# Substitutions in a minibinder against a YmaF family protein

The target was a YmaF family protein from the Terrabacteria group.

Target sequence: MKKKRPTIKKTRTGSTQAQRHVHEFEGSTKLAEEGADRHNHRFAGVTGQAIRAGASHVHEIDLERTDFLNHFHNLKKIRTGPAISVGNGKHVHFVTGQTTLSDGHVHKFNFATLIQAPLV

Starting binder sequence: SEELRQMILTTLMTLRQLARELGPESMRVFRRFRREIMRGLRRGASRREMRRISRRALRRLKAEGKARGFVNTMINLMERMFNFMEAIEAAENQ

Folding the sequences together gives this model.
């Protein structure tokens, strides 16, 4: 009956070092297809937690779907750029990438996140 | 392009959030800046022209001396945004 088990209590991931936070984001993809099929998609979501990246950090975005117009796309394992300070302890991230393949095509995107939340 | 427009609009949303937290003077300065930016977007200004519009508006606001910290934040974030867009365009032309 001696169970001294301490173990999982220690944090050891870089994502929890300073403060756990995420960013809300929204945007539109670039247009794809031609003619009457030319379109883009709207999306909104929340990043994953901070991931250490050198002297800064990034976030991962995994969005299950864009808006639906007879099809949709995901954002899968998209990494943001590093933190960009905007003063008063607040920051944002710029994001570039492309969607998953759906309906025979992909869409590129570029956007910025909103400021981080929650603040602790 | 639509990408440029979206990036500018998202950056303006971030700046608006900050201006609201800083108070009415910063909000007035932000609204004046936004007005100049939106005028350029409505006429379809290029990335380079939008950068010039942004710089001109911010120089004018900086010279007025109101909300100085916030104006400096706007300068830095807008320049970082335009640098980011320029790097994307350069990479896409490779």
């Amino acid at each position: 009956m001696k169970k001294k088990r301490p173990t999982i209590k220690k944090t050891r991931t870089g994502s929890t070092q300073a403060q756990r936070h995420v960013h809300e984001f929204e945007g539109s993809t670039k247009l794809a297809e031609e003619g009457a099929d030319r379109h883009n998609h709207r999306f909104a979501g929340v990043t994953g937690q901070a991931i250490r990246a050198g002297a800064s950090h990034v976030h991962e975005i995994d969005l299950e779907r864009t808006d639906f117009l007879n099809h949709f796309h995901n954002l899968k394992k998209i990494r943001t750029g590093p933190a960009i300070s905007v003063g008063n302890g607040k920051h944002v991230h710029f994001v570039t990438g492309q969607t998953t393949l759906s309906d025979g095509h992909v869409h590129k995107f570029n956007f910025a996140t909103l400021i981080q939340a929650p603040l602790v | 392009s639509e990408e440029l427009r979206q990036m500018i609009l998202t950056t303006l949303m971030t700046l608006r959030q900050l201006a609201r937290e800083l108070g009415p003077e910063s909000m007035r300065v932000f609204r004046r800046f936004r007005r100049e930016i939106m005028r350029g977007l409505r006429r379809g200004a290029s990335r380079r022209e939008m950068r010039r519009i942004s710089r001109r508006a911010l120089r004018r606001l900086k010279a007025e001396g109101k909300a100085r910290g916030f104006v400096n934040t706007m300068i830095n974030l807008m320049e970082r945004m335009f640098n980011f867009m320029e790097a994307i365009e350069a990479a896409e032309n490779q």

All structures and binding outcomes described here were predicted by computation, and none was measured in an experiment.

## Thr10Leu

In the starting design, the first baseline, Thr10 on binder helix 1 rested against target Ala112. Substituting leucine lowered predicted affinity. The mutant could not be placed reliably on the target, so its contacts were unknown. Leucine may have been too bulky for the space over Ala112.

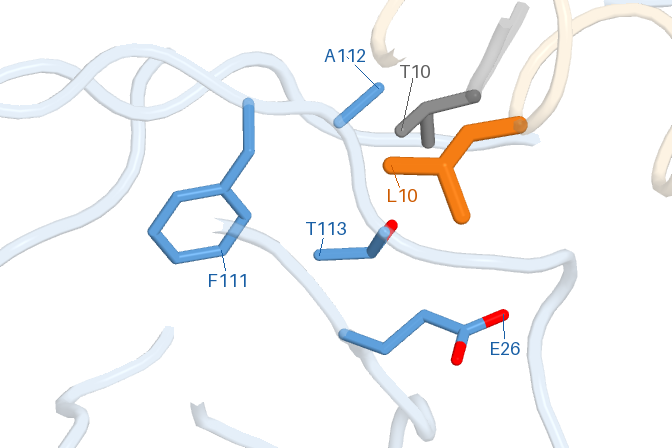
Thr10Leu beside target Glu26, Phe111, Ala112 and Thr113, with the old side chain gray, the new one orange and target residues blue. The close-ups each come from a single predicted structure, whose polar contacts are dashed; the text follows the consensus of the predictions, so the two can differ.

## Met7Thr and Thr73Glu

Binder Met7, on helix 1, lay against target Phe94, Asn110, Phe111 and Ala112, while Thr73, on helix 4, touched target Val86. Computed binding went down with the two substitutions, and no dependable bound structure emerged. Threonine may have left the aromatic patch underfilled, or glutamate may have put a charge against valine; the effects could not be separated.

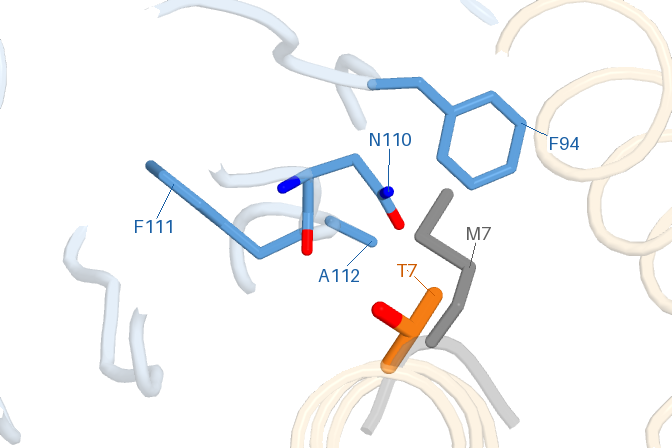
Met7Thr with target Phe94, Asn110, Phe111 and Ala112.

## Phe84Asp and Ile88Val

On binder helix 4, Phe84 contacted target Phe94 and Ile88 contacted target Asn110. Predicted affinity stayed about level, and the baseline was kept.

The binder shifted on the target. Asp84 hydrogen-bonded to target Asn110, and Val88 had no lasting partner. Binder Glu2 gained contact with target Leu31, while binder Glu3 lost its salt bridge to Lys30 and its hold on Asn110. Gains and losses apparently balanced.

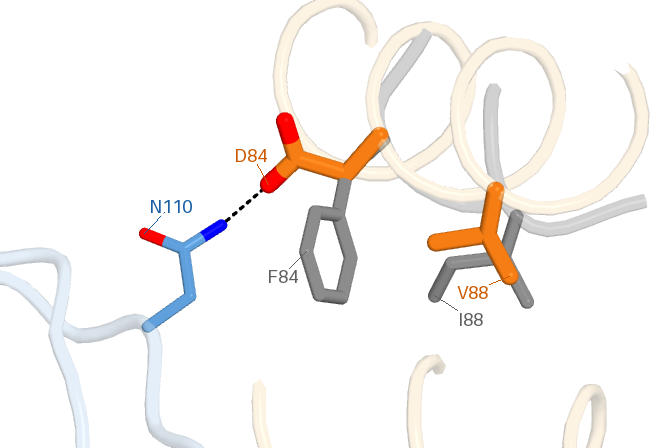
Phe84Asp and Ile88Val with target Asn110, the old binder overlaid on the new pose.

## Glu3Tyr and Phe84Leu

Glu3, on binder helix 1, formed a salt bridge with target Lys30 and a hydrogen bond with target Asn110; binder Phe84 met target Phe94. This pair was expected to hurt binding severely. The mutant's placement was uncertain. Tyrosine could not keep the salt bridge and leucine lacked the aromatic ring, so either loss could have contributed.

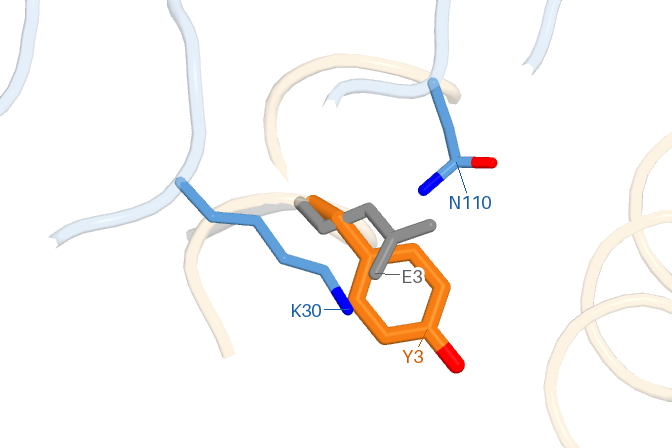
Glu3Tyr with target Lys30 and Asn110, the mutant overlaid on the earlier pose.

## Leu77Pro and Ile88Met

Leu77 and Ile88, on binder helix 4, leaned on target Val86 and Asn110, respectively. Predicted affinity fell steeply, and the complex was too uncertain to interpret. Proline lacks the backbone amide hydrogen that a helix relies on, making a distorted helix 4 plausible, although methionine's share remained unknown.

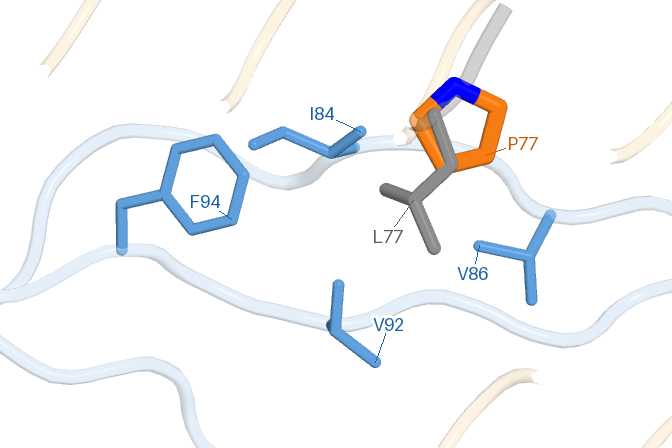
Leu77Pro with target Ile84, Val86, Val92 and Phe94, the mutant overlaid on the earlier pose.

## Thr73Phe

Binder Thr73, the helix 4 neighbor of target Val86, was next changed alone. Computed binding dropped. No trustworthy arrangement was found for the mutant. Although phenylalanine is chemically compatible with valine, its large ring may not have fitted here.

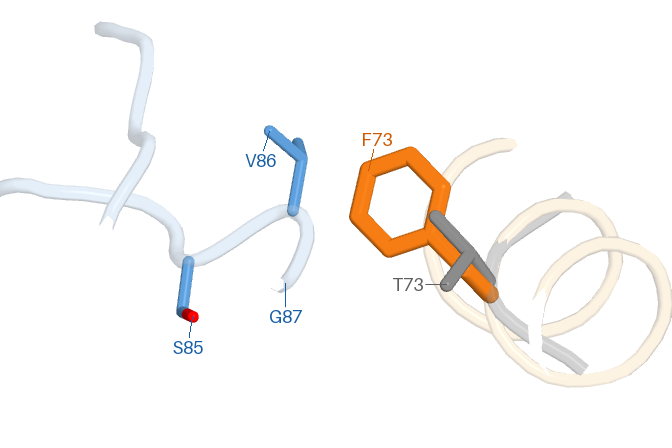
Thr73Phe with target Ser85, Val86 and Gly87, the mutant overlaid on the earlier pose.

## Thr14Val

Thr14, on binder helix 1, sat against target Val92. With valine in its place, predicted affinity rose, and this mutant became the baseline.

Val14 kept the Val92 contact and also reached target Leu114 and Ile115. Elsewhere, binder Phe84 picked up target Asn110, and binder Glu21 stopped packing against target Lys90. Valine has nearly the shape of threonine, with a methyl replacing the hydroxyl. It probably suited this hydrophobic patch because it avoided burying a polar group while needing little extra room.

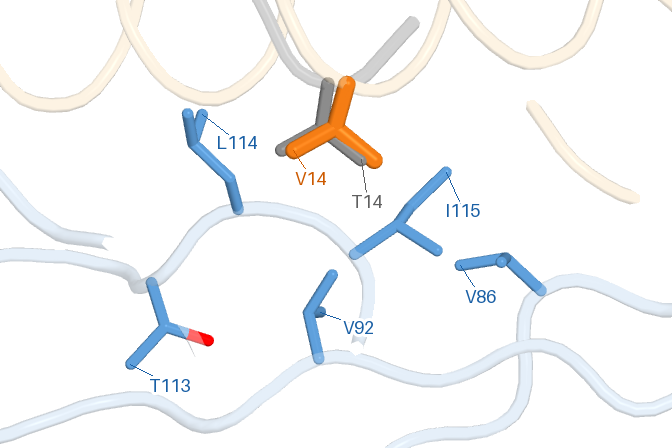
Thr14Val with target Val86, Val92, Thr113, Leu114 and Ile115.

## Phe84Gln

In the new baseline, Phe84 on binder helix 4 lay across target Phe94, Thr96 and Asn110. Glutamine sent computed binding sharply down and left no reliable pose. The ring's broad nonpolar face probably mattered in this binding arrangement. Aspartate had been tolerated here earlier, but alongside Ile88Val and with a shifted pose and a new hydrogen bond that may have compensated.

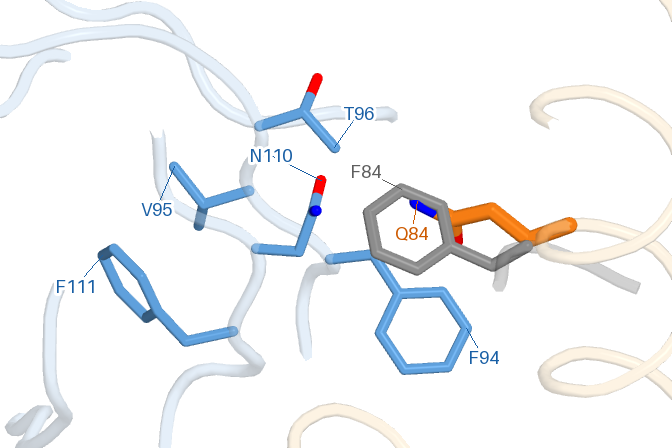
Phe84Gln with target Phe94, Val95, Thr96, Asn110 and Phe111.

## Ala63Glu

Ala63, on binder helix 3, had no persistent contact with the target. Predicted affinity was essentially unchanged, and the substitution was not kept. Glu63 found no partner either, consistent with a position outside the interface.

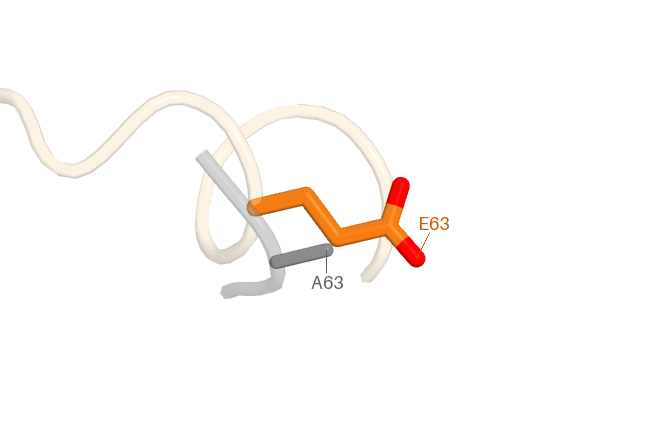
Ala63Glu, with no target residue near enough to draw.

## Ile53Val and Ile88Asn

Binder Ile53, on helix 3, made no regular target contact, whereas Ile88, on helix 4, touched target Asn110. Computed binding went up, and both substitutions joined Val14 in the baseline.

Asn88 stayed against target Asn110 and added a hydrogen bond to it, while Val53 remained out of contact. Binder Gln6 and Glu92 gained packing against target Gly27 and Lys30, respectively. Pairing one amide with another was a plausible source of the gain, though an indirect effect of Val53 could not be excluded.

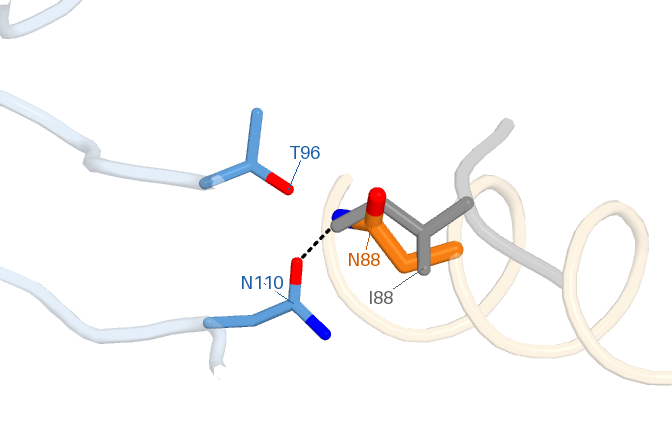
Ile88Asn with target Thr96 and Asn110.

## Gln17Glu and Ala91Glu

Gln17, on binder helix 1, contacted target Ile115, and Ala91, on helix 4, had no stable target partner. Together the substitutions were expected to help, and both were carried forward.

Glu17 still lay against Ile115, Glu91 only grazed target Lys30, and binder Asn88 lost its hydrogen bond to target Asn110. These contacts did not explain the gain. Added negative charge may have complemented the site's lysines at longer range, but neither substitution was tested alone.

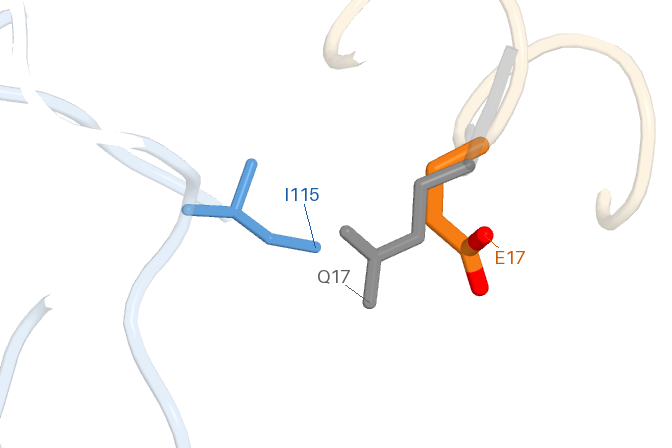
Gln17Glu with target Ile115.

## Asn88Gln and Asn93Ser

Binder Asn88, on helix 4, rested on target Asn110, while Asn93, in the binder's terminal loop, held no target contact. Predicted affinity fell, so the baseline stood.

Gln88 retained Asn110 and hydrogen-bonded to target Thr96; Ser93 stayed unengaged. Binder Glu92 gained a hydrogen bond to target Asn110, but binder Phe84 lost contact with Thr96. The longer amide may have disturbed the ring's packing, although Ser93 could also have contributed.

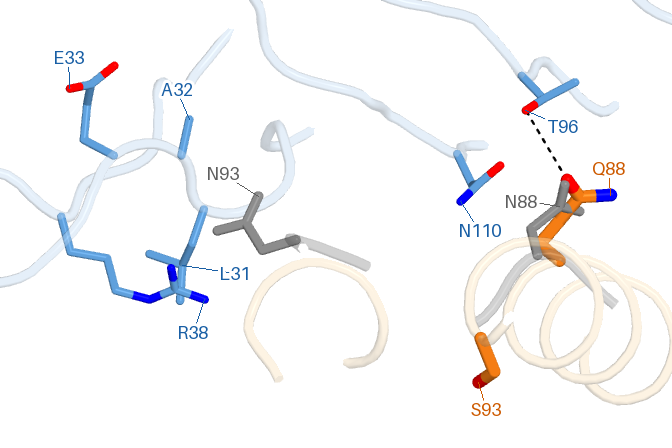
Asn88Gln and Asn93Ser with target Leu31, Ala32, Glu33, Arg38, Thr96 and Asn110.

## Glu3Thr and Glu21Asp

Both positions lay on binder helix 1. Glu3 contacted target Lys30, Phe109 and Asn110, with a salt bridge to the lysine and a hydrogen bond to the Asn110 backbone. Glu21 hydrogen-bonded to target Asn88 and formed a salt bridge with target Lys90. Shortening both reduced computed binding.

Thr3 merely brushed target Ser28, Thr29, Lys30 and Asn110, and Asp21 kept the salt bridge without the hydrogen bond. Binder Glu2 and Leu18 gained contacts with target Asn40 and Ile115, while binder Gln6 and Val14 lost packing against target Glu26 and Val86. Lost charge at position 3, or lost reach at either position, was a likely cause.

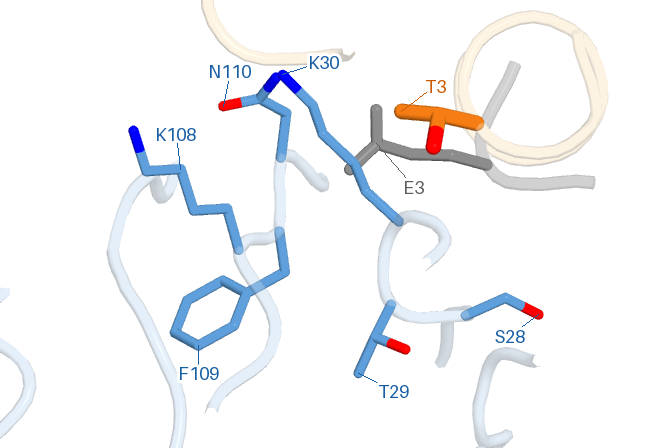
Glu3Thr with target Ser28, Thr29, Lys30, Lys108, Phe109 and Asn110.

## Asn93Glu

Asn93, in the binder's terminal loop, did not consistently touch the target. Glutamate left computed binding about where it was, and the baseline was retained. Glu93 was equally unattached, suggesting that extra negative charge was not useful at every position.

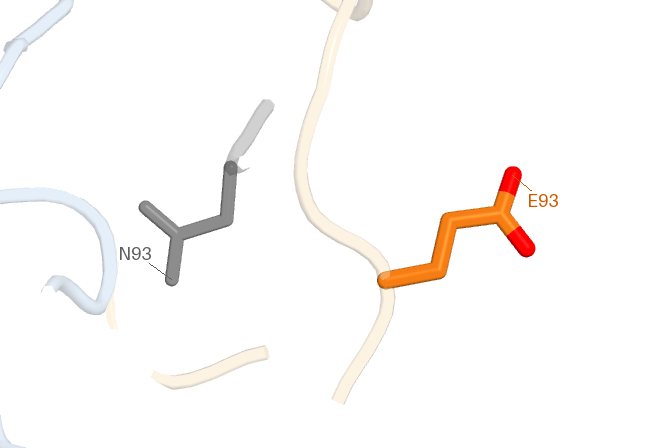
Asn93Glu, the old binder overlaid on the new pose, with no target residue near enough to draw.

## Gln6Asp

Gln6, on binder helix 1, hydrogen-bonded to target Glu26 and Arg42 and lay against Glu26 and Gly27. The substitution was expected to hurt.

Asp6 kept Gly27, formed a salt bridge with Arg42 and hydrogen-bonded to target Ser28, including its backbone, but lost Glu26. Binder Glu2 also gained a hydrogen bond to target Asn40. Glutamine can both donate and accept hydrogen bonds, which probably suited a spot between an acid and a base. Aspartate may have attracted Arg42 at the cost of repelling Glu26.

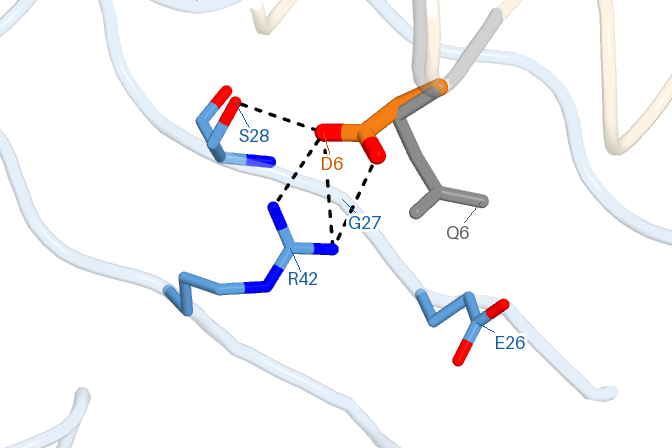
Gln6Asp with target Glu26, Gly27, Ser28 and Arg42.

## Asn88Ile

This substitution returned binder Asn88, on helix 4 against target Asn110, to its starting identity. Predicted affinity fell by a wide margin.

Ile88 still touched Asn110, and binder Leu18 gained target Ile115. However, binder Gln6 lost packing against target Glu26 and Gly27, and binder Val14 lost target Val86. This single change showed that the predictions preferred asparagine in this baseline. Its hydrogen bond had already gone, so the advantage may have come from a small polar side chain letting the binder seat more closely.

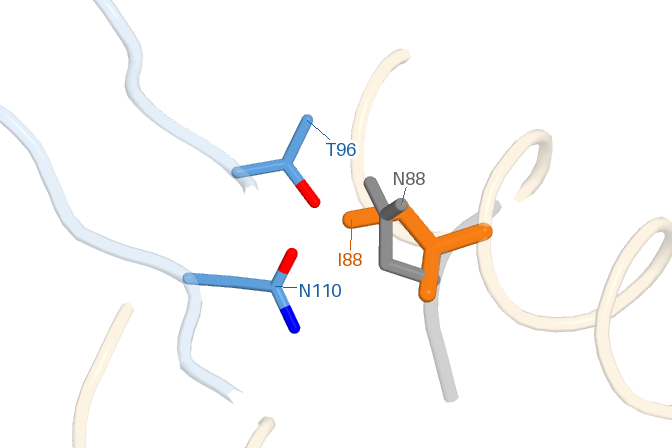
Asn88Ile with target Thr96 and Asn110.

## Thr10Leu and Glu17Tyr

On binder helix 1, Thr10 met target Ala112 and Glu17 met target Ile115. Computed binding went far down, with no credible bound arrangement. Leucine at position 10 had already been unfavorable alone, possibly through crowding. Tyrosine added bulk and removed a charge, but its own effect was unresolved.

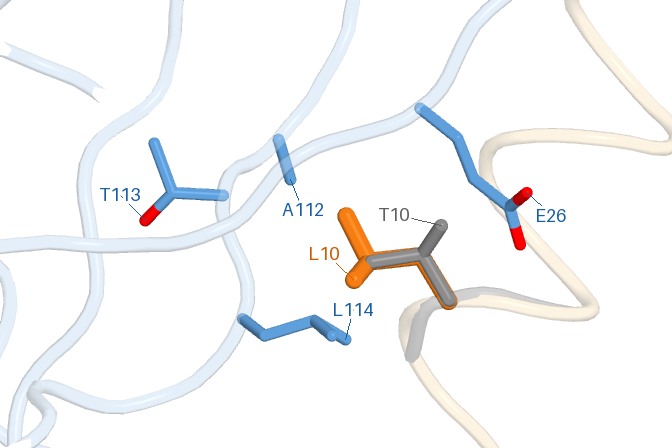
Thr10Leu with target Glu26, Ala112, Thr113 and Leu114, the mutant overlaid on the earlier pose.

## Final design: Thr14Val, Gln17Glu, Ile53Val, Ile88Asn and Ala91Glu

The best design was the baseline reached with Gln17Glu and Ala91Glu. Its predicted binding was far better than that of the starting design, and its interface was modelled with confidence.

Final binder sequence: SEELRQMILTTLMVLRELARELGPESMRVFRRFRREIMRGLRRGASRREMRRVSRRALRRLKAEGKARGFVNTMINLMERMFNFMEANEAEENQ

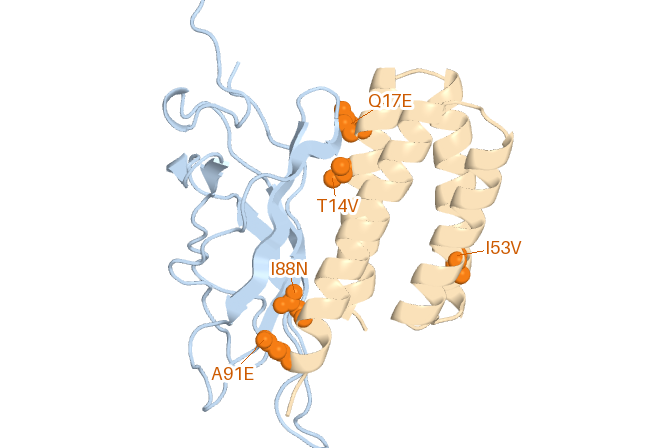
The final complex, with the target pale blue, the binder pale orange and side chains that differ from the start as orange spheres.

## What the predictions favored

Binder helices 1 and 4 carried the interface, which had a largely hydrophobic center. Binder Met7 covered target Phe94, Phe111 and Ala112, and binder Leu18 and Leu77 met target Val86. The clearest preferences here were for a compact nonpolar valine at binder position 14, a small residue such as threonine at 10 and, in this pose, phenylalanine at 84.

Around that center, the predictions favored polar side chains of suitable length: binder Gln6 between target Glu26 and Arg42, and binder Asn88 beside target Asn110. Glutamates at binder positions 3 and 21, reaching target Lys30 and Lys90, were supported only by paired substitutions, as were those at 17 and 91. Binder positions 63 and 93 accepted glutamate with little predicted effect.

The predictions argued against bulky residues at binder positions 10 and 73, aspartate at 6, glutamine at 84, isoleucine at 88 and probably proline within helix 4. New hydrogen bonds or salt bridges did not ensure better computed binding when existing contacts were lost along the way.